# A nanobody against a bacterial solute-binding domain protein

The starting design is a 125-residue nanobody that sits against a helix and neighboring loops of its target, a bacterial solute-binding protein family 5 domain-containing protein. All structures and binding effects here are computed estimates that await experimental testing.

Target sequence (possibly a single domain): MINSHFQAVEKTINDDPLVITFDLERIYTSQIRAYIKGKINFADGTSLALFQHVQIAENGLDITDYRYHYMNADGQMIFRYDNAPHHREIETFPHHKHLQTGLQCAIMPTVKDILREIDLIIMEALI

Starting nanobody: QVQLVETGGGLVQTGGSLRLSCKASGRTSSPFGFGWFRQAPGKERDFVAKIYRRFDDTTYADSVKGRFTISRDNASNMVYLLMNNLKPEDTAVYYCAAVALDRRNRREAALYLYWGQGTQVTVSS

The predicted pose of the binder on its target:
Amino acid sequence: MINSHFQAVEKTINDDPLVITFDLERIYTSQIRAYIKGKINFADGTSLALFQHVQIAENGLDITDYRYHYMNADGQMIFRYDNAPHHREIETFPHHKHLQTGLQCAIMPTVKDILREIDLIIMEALI
Amino acid sequence: QVQLVETGGGLVQTGGSLRLSCKASGRTSSPFGFGWFRQAPGKERDFVAKIYRRFDDTTYADSVKGRFTISRDNASNMVYLLMNNLKPEDTAVYYCAAVALDRRNRREAALYLYWGQGTQVTVSS
């Protein structure tokens, strides 16, 4: 279950024609908990730092923690998705305040969703 | 490398329709995305529509939304622009553009933007 899930993540990355190289590591912390972590490099010199922790639950596999950090060649963030808890400095809509970056309510993205967004950013910069 | 050839331009009355075609050919793999741009005399080249191959995502300029439709045929490496309800302000030279990956080897690759020669569209009142 965990192995087939991580195999699917790696296949999704490998099938993206804009991915040039990637290096992912699977780390099993128990029989029911593991994470996949690493870096994906794109044709335009941008990169994605990926982290995903999963746990076997009654209803199947839960993605408990994730961090998808997309950056330019200089290491500057272009976007990040994560599920860190809401902080008190972030007001609920409509009372949200955005200081440096907007923190928006969003459904958890799939790896395919993240790659789609990246592919579109790369294409927008060219066309 | 990649050659783009536009066809389907011409003269049409206000309210009419045209379908532009763009064929991509060359040594490299099929383009990842296509776009249509237009340039009227004395103006800068303006974005019209684009399509990203992998997810079929489309984007349109506000001035053409609801009237123009970009589409593609993967088998033939063709991209189309169906232009409906044409207006005199749509008069321009229309250019096809494509983005493709040029691979020197498995670890050296670059993205390039290619342009066609353009096709004239004239909308009479």

Numbering is sequential along each chain and follows no antibody scheme. The binder's CDR2 lies on the helix, where Y52 contacts target D119, L120 and M123. Binder K50 forms a salt bridge with target E124, D57 with R116, and R54 with D16 and D119. In CDR1, F32 rests on the target's P17 and L18, while framework F37 and CDR3 residues V99, L111 and L113 gather around the target's hydrophobic C-terminus.

Each design is built on and compared with the best so far, called the reference. Substitutions are always in the binder.

## CDR2 and the edge of CDR1

The first design combines R54→Y and L101→V. R54 touches target P17 besides making its salt bridges, and L101 only grazes P17 and A43. The predicted hold on the target is firmer, and this becomes the reference. Y54 keeps P17 but gives up the salt bridges, and V101 settles on A43. Binder K50 gains target M123 and L111 gains D44, while F32 leaves P17. Better nonpolar packing may outweigh the lost charge pairs, though neither substitution can be credited alone.

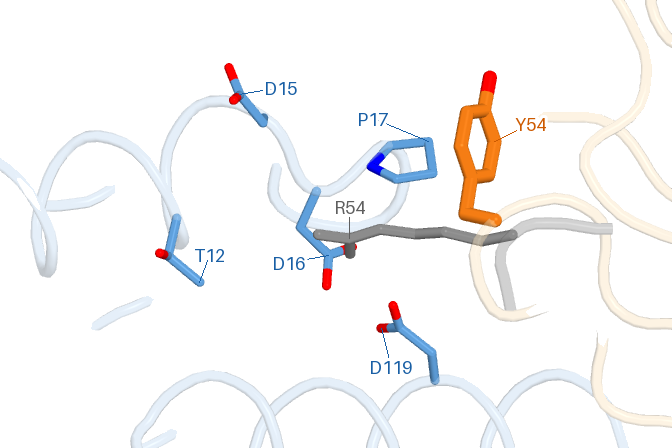
R54→Y near target D15, D16, P17 and D119, with the old side chain gray, the new one orange and target residues blue. Each close-up shows one of several predicted models, with close polar atoms joined by dashes; the description keeps to bonds found in a majority of the models.

G33→V replaces a CDR1 glycine that lightly touches target M123. Its computed effect is to reduce binding greatly. No reliable pose emerges, perhaps because valine crowds the site or cannot adopt the backbone shape that glycine allows.

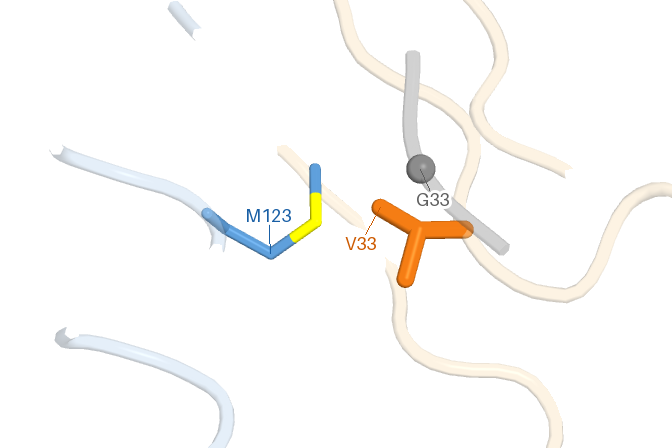
G33→V beside target M123.

Next come F34→Y, Y52→S and F55→Y. F34 skims target M123 and I127, Y52 lies on the helix with a hydrogen bond to D119, and F55 contacts K112, R116 and D119. Together they are predicted to be strongly affinity-reducing, and the binder has no well-defined placement. Serine removes most of the packing surface at 52, a plausible cause that cannot be separated from the other two.

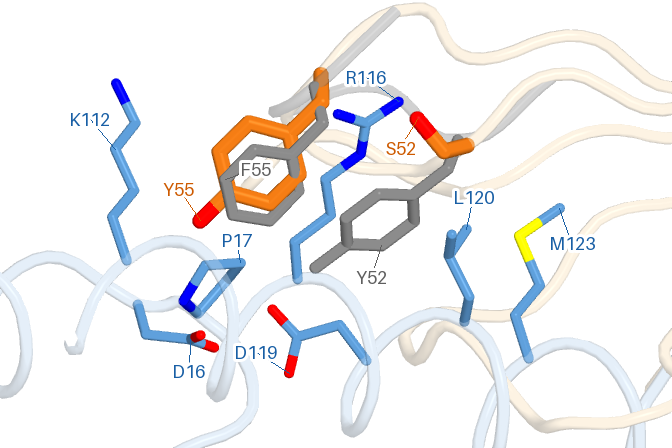
Y52→S and F55→Y, overlaid on the reference pose, near target R116, D119, L120 and M123.

F34→R puts a charge on the residue that skims target M123 and I127. With it, the binder is expected to bind about as before, and the reference stays. R34 just reaches I127, suggesting that this side chain contributes little to the interface.

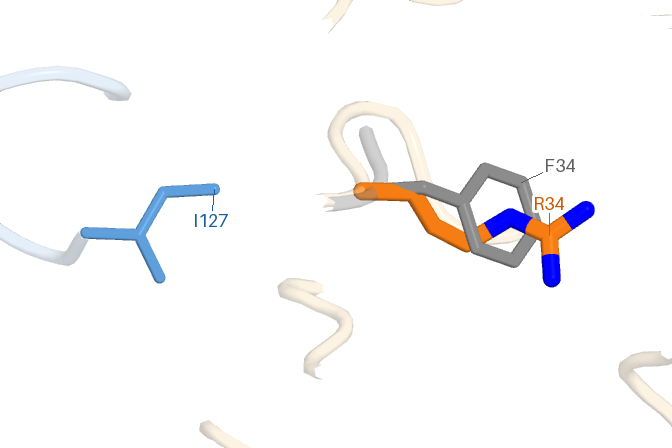
F34→R beside target I127.

## The loops around the helix

F32→Y and L111→F enlarge two nonpolar residues. F32 lies on target L18 and M123, and L111 on A43, D44 and L126. The pair's predicted affinity trails the reference by a wide margin. No dependable complex is obtained, and either site may lack room for the added bulk.

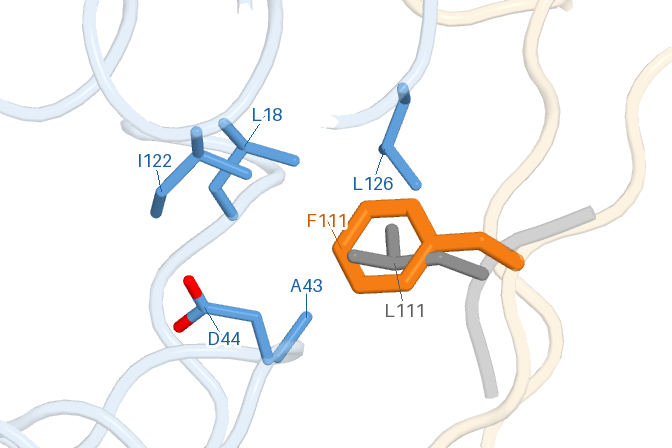
L111→F near target L18, A43, D44 and L126.

R106→T shortens a CDR3 arginine that only brushes target I20 and T21. It pushes computed binding sharply downward, leaving the pose uncertain. Such faint contacts do not explain the loss, although R106 might help to shape its loop.

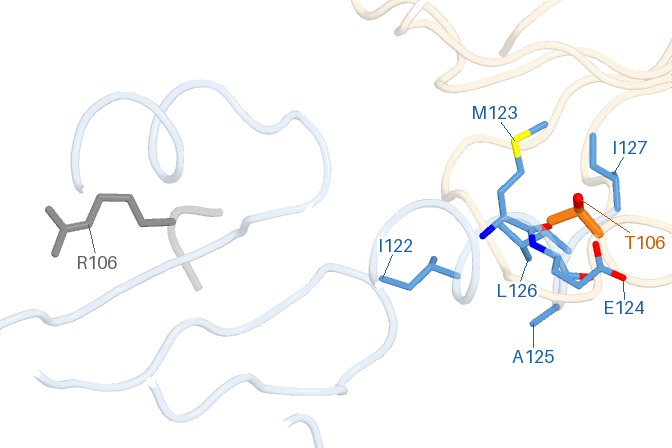
R106→T, overlaid on the reference pose, with target residues I122 through I127.

Y52→L, Y54→H and F55→Y remodel CDR2. Y52 contacts target D119, L120 and M123, Y54 rests on P17, and F55 spans K112, R116 and D119. The modelled hold is firmer, and all three substitutions enter the reference.

L52 keeps the packing without the hydrogen bond to D119, and H54 touches D15 as well as P17. Y55 adds contact with L115 and D16, hydrogen-bonding to the latter, while binder F32 picks up target P17 and L126. Tyrosine plausibly suits position 55 because its ring can lie along the helix's long side chains while its hydroxyl reaches a carboxylate. The gain belongs to the group, but it shows that F55→Y can be accommodated in the right company.

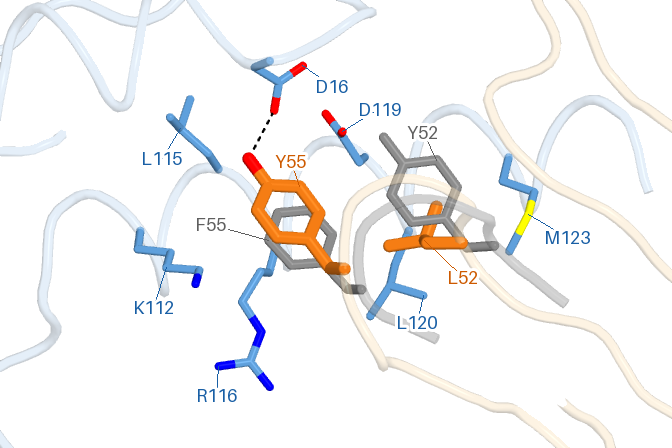
F55→Y and Y52→L among target D16, K112, L115, R116, D119, L120 and M123.

A109→V enlarges a CDR3 residue resting on target I20. Its predicted effect is to reduce binding. V109 reaches A43 as well as I20, so the added contact does not pay; the branched side chain may strain a close fit.

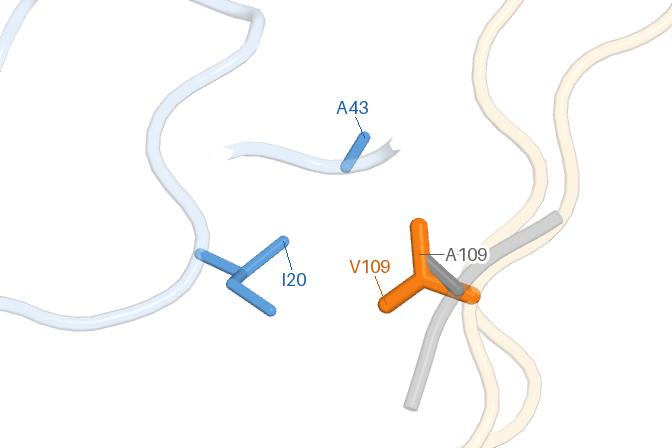
A109→V beside target I20 and A43.

## Position 32 and the surrounding loops

Another design joins F32→Y, R103→N and R107→W. F32 sits among target P17, L18, M123 and L126. R103 lies on I20 and hydrogen-bonds to the V19 backbone, while R107 grazes I20 and T21. The combination is computed to be affinity-reducing. Y32 gains a hydrogen bond to D119 but leaves L126, N103 loses the backbone bond and scarcely meets I20, and W107 finds no lasting partner. Either the altered fit at 32 or the weakened CDR3 contact could be responsible.

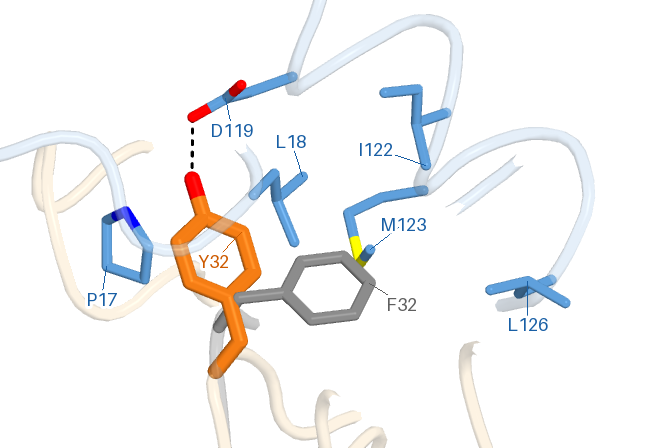
F32→Y near target P17, L18, D119, M123 and L126.

L52→S, N105→G and R107→S all shrink side chains. L52 covers target D119, L120 and M123, N105 has no persistent contact, and R107 is marginal at I20 and T21. The binder is now expected to bind far more loosely, and no trustworthy pose is found. Serine at 52 again accompanies a large loss, consistent with a need for nonpolar bulk, though glycine could also loosen CDR3.

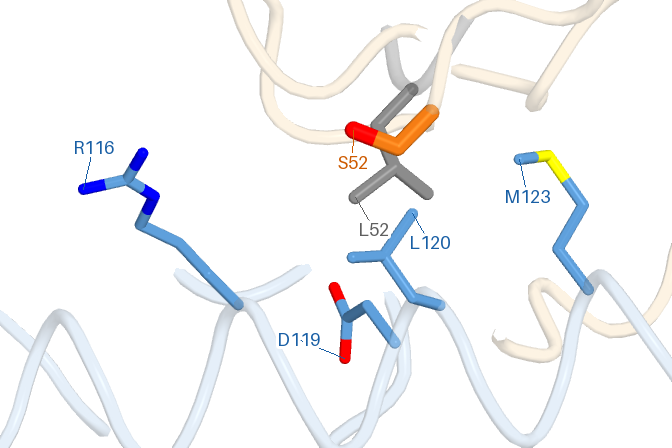
L52→S, overlaid on the reference pose, facing target R116, D119, L120 and M123.

F32→P, Y55→N and R103→Y alter all three CDRs. F32 occupies the patch around target L18 and M123, Y55 bridges D16 and the helix, and R103 holds V19 and I20. Predicted affinity falls far short of the reference. P32 keeps its partners except L126, N55 disengages, and Y103 retains I20 without the backbone bond. Binder H54 also leaves target D15 and P17. The release of the CDR2 tip probably accounts for part of the loss.

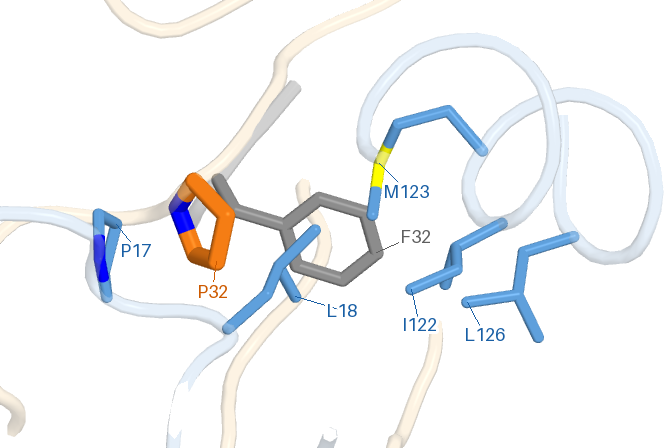
F32→P near target P17, L18, M123 and L126.

F32→D and R106→S introduce small polar residues. F32 contacts target P17, L18, M123 and L126, whereas R106 just reaches I20 and T21. The pair drives modelled binding steeply downward, with no settled pose. A carboxylate is a poor match for a hydrophobic patch, but replacing R106 was already costly alone, so either could suffice.

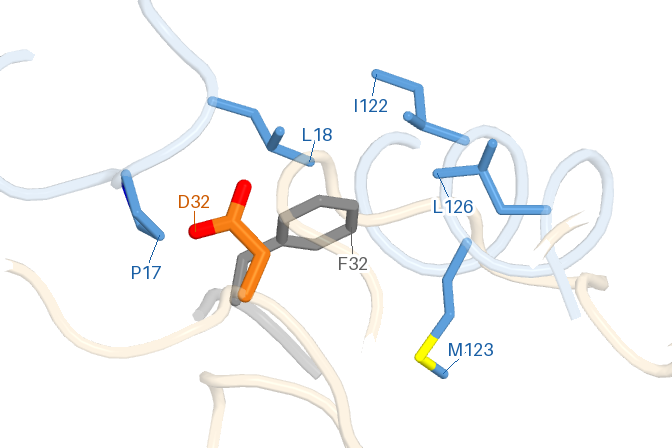
F32→D, overlaid on the reference pose, near target P17, L18, M123 and L126.

L52→F, D57→E and V101→L each add size. L52 lies on target D119, L120 and M123, D57 pairs with R116 and touches L120, and V101 skims P17, L18 and A43. The predicted hold is much looser. F52 loses D119, E57 keeps both partners, and L101 meets I20. Binder Y55 switches its hydrogen bond from target D16 to D119, and H54 leaves D15. Since tyrosine and leucine were tolerated at 52 and 101 in the starting design, a collective shift in fit seems likelier than a simple size limit.

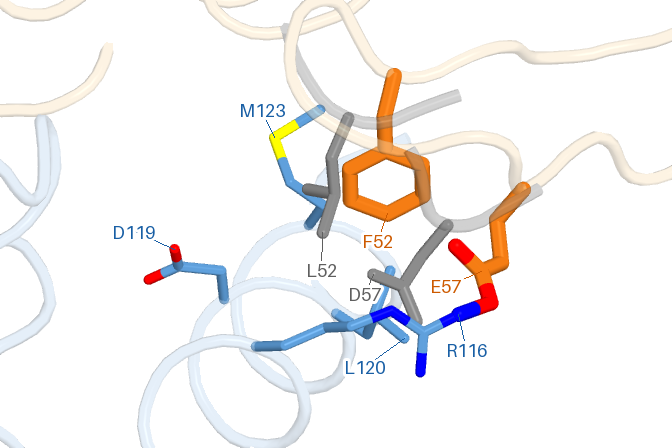
L52→F and D57→E facing target R116, D119, L120 and M123.

F32→Y alone adds a hydroxyl to the ring lying on target P17, L18, M123 and L126. Its computed effect is to reduce binding. Y32 again hydrogen-bonds to D119 and leaves L126. Meanwhile binder K50 loses packing with target M123, L52 with D119, and Y55 with D16. The new bond apparently comes at the expense of the CDR2 fit, which may also explain the loss in the design that included N103 and W107.

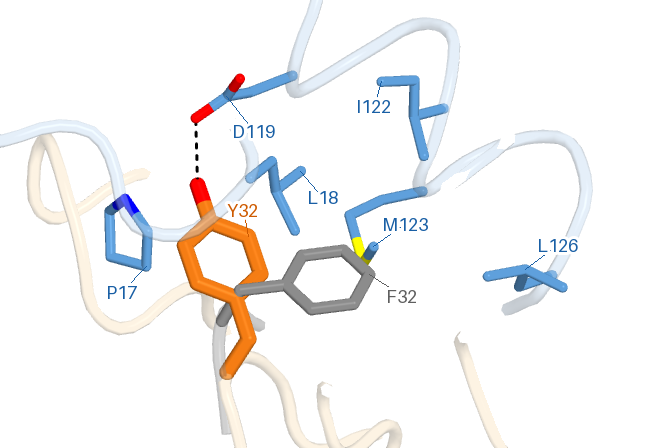
F32→Y near target P17, L18, D119, M123 and L126.

## The CDR2 tip and the CDR3 base

R53→V replaces a CDR2 arginine that has no steady contact with the target. It is predicted to be affinity-enhancing and is carried into the reference. V53 makes no steady contact either, and binder D57 loses its packing on target L120. The contacts do not explain the gain, which may arise indirectly from loop shape or charge.

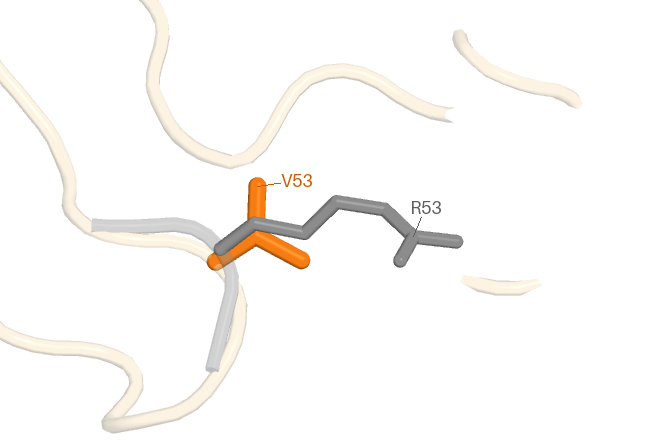
R53→V, with no target residue close enough to be drawn.

Y55→G and R106→H come next. Y55 links target D16 to K112, L115, R116 and D119, and R106 brushes I20 and T21. With both in place, the binder is expected to bind far more loosely, and its position is unresolved. Glycine removes a broad contact surface, but the accompanying change at the sensitive position 106 obscures its share of the loss.

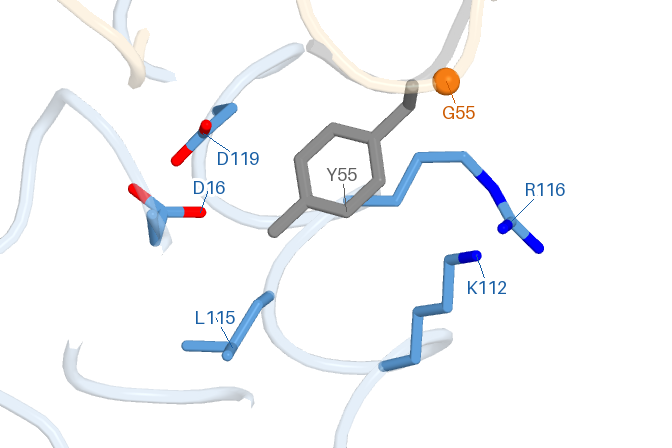
Y55→G, overlaid on the reference pose, near target D16, K112, L115, R116 and D119.

F32→L, L111→F and L113→H rework the hydrophobic contacts. F32 touches target P17, L18 and M123, L111 touches A43, D44 and L126, and L113 covers L126 and I127. Computed affinity lies far below that of the reference. L32 keeps the same partners, F111 adds L18, and H113 trades I127 for a hydrogen bond to the L126 backbone. Binder V101 loses target L18, hinting that the ring at 111 displaces a neighbor, while polar histidine may suit the nonpolar terminus poorly.

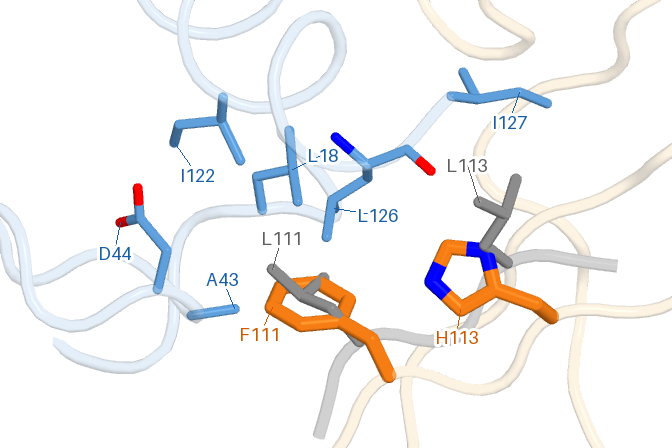
L111→F and L113→H near target L18, A43, D44, L126 and I127.

Y55→L is paired with Y112→W. Y55 spans target D16 and the helix, while Y112 only grazes L126. The pair sends predicted binding sharply downward. L55 retains only R116, and W112 has no stable contact. A new hydrogen bond from binder H54 to target D119 does not compensate. Leucine probably lacks the reach and flat surface that an aromatic ring offers here.

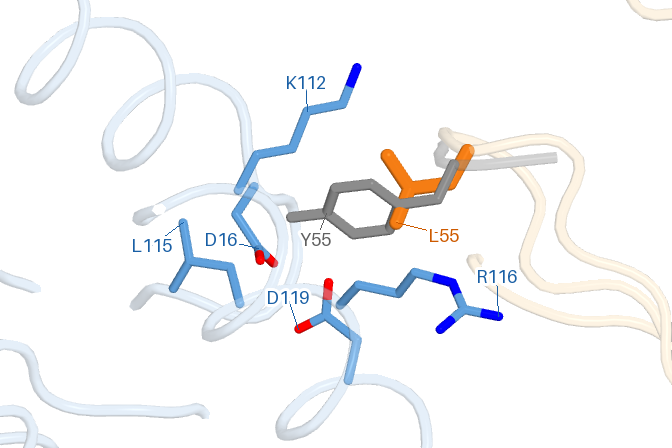
Y55→L near target D16, K112, L115, R116 and D119.

## The interface as a whole

The best design carries Y52→L, R53→V, R54→H, F55→Y and L101→V. It has a confidently modelled interface and is predicted to bind far better than the starting nanobody.

Its sequence: QVQLVETGGGLVQTGGSLRLSCKASGRTSSPFGFGWFRQAPGKERDFVAKILVHYDDTTYADSVKGRFTISRDNASNMVYLLMNNLKPEDTAVYYCAAVAVDRRNRREAALYLYWGQGTQVTVSS

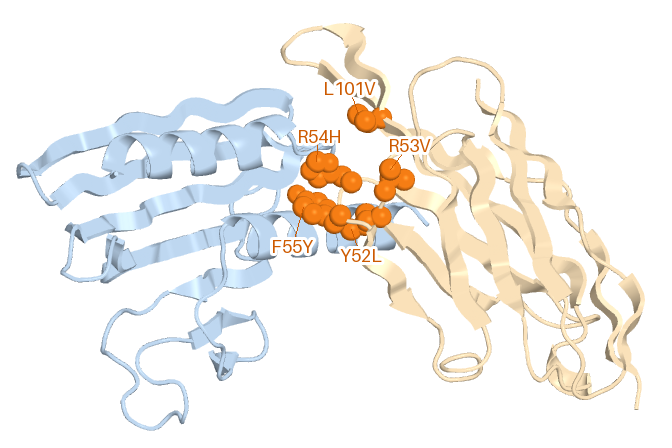
The final complex, with the target pale blue, the binder pale orange and side chains that differ from the start as orange spheres.

Along the target helix, the predictions favor a medium-to-large hydrophobic residue at binder position 52, best represented by leucine, and an aromatic at 55, where tyrosine also reaches target D16. Binder K50 and D57 supply salt bridges to target E124 and R116. Arginine is dispensable at 54, where histidine meets the target loop, and valine is preferred to arginine at 53.

On the target's nonpolar patch, they favor binder F32 against P17, L18 and M123, with F37 and the aliphatic V99, V101, A109, L111 and L113 covering the surface from L18 and I20 to the C-terminus. Binder R103 adds a hydrogen bond to the target's V19 backbone. G33 and R106 are best retained despite their faint contacts.

The clearest substitutions to avoid are valine at 33 or 109, tyrosine at 32 and threonine at 106, each predicted to weaken binding on its own. Serine at 52, non-aromatic residues at 55 and phenylalanine at 111 are also suspect, although they appear only in combinations. An added contact or hydrogen bond is a poor bargain here when it disturbs the surrounding packing.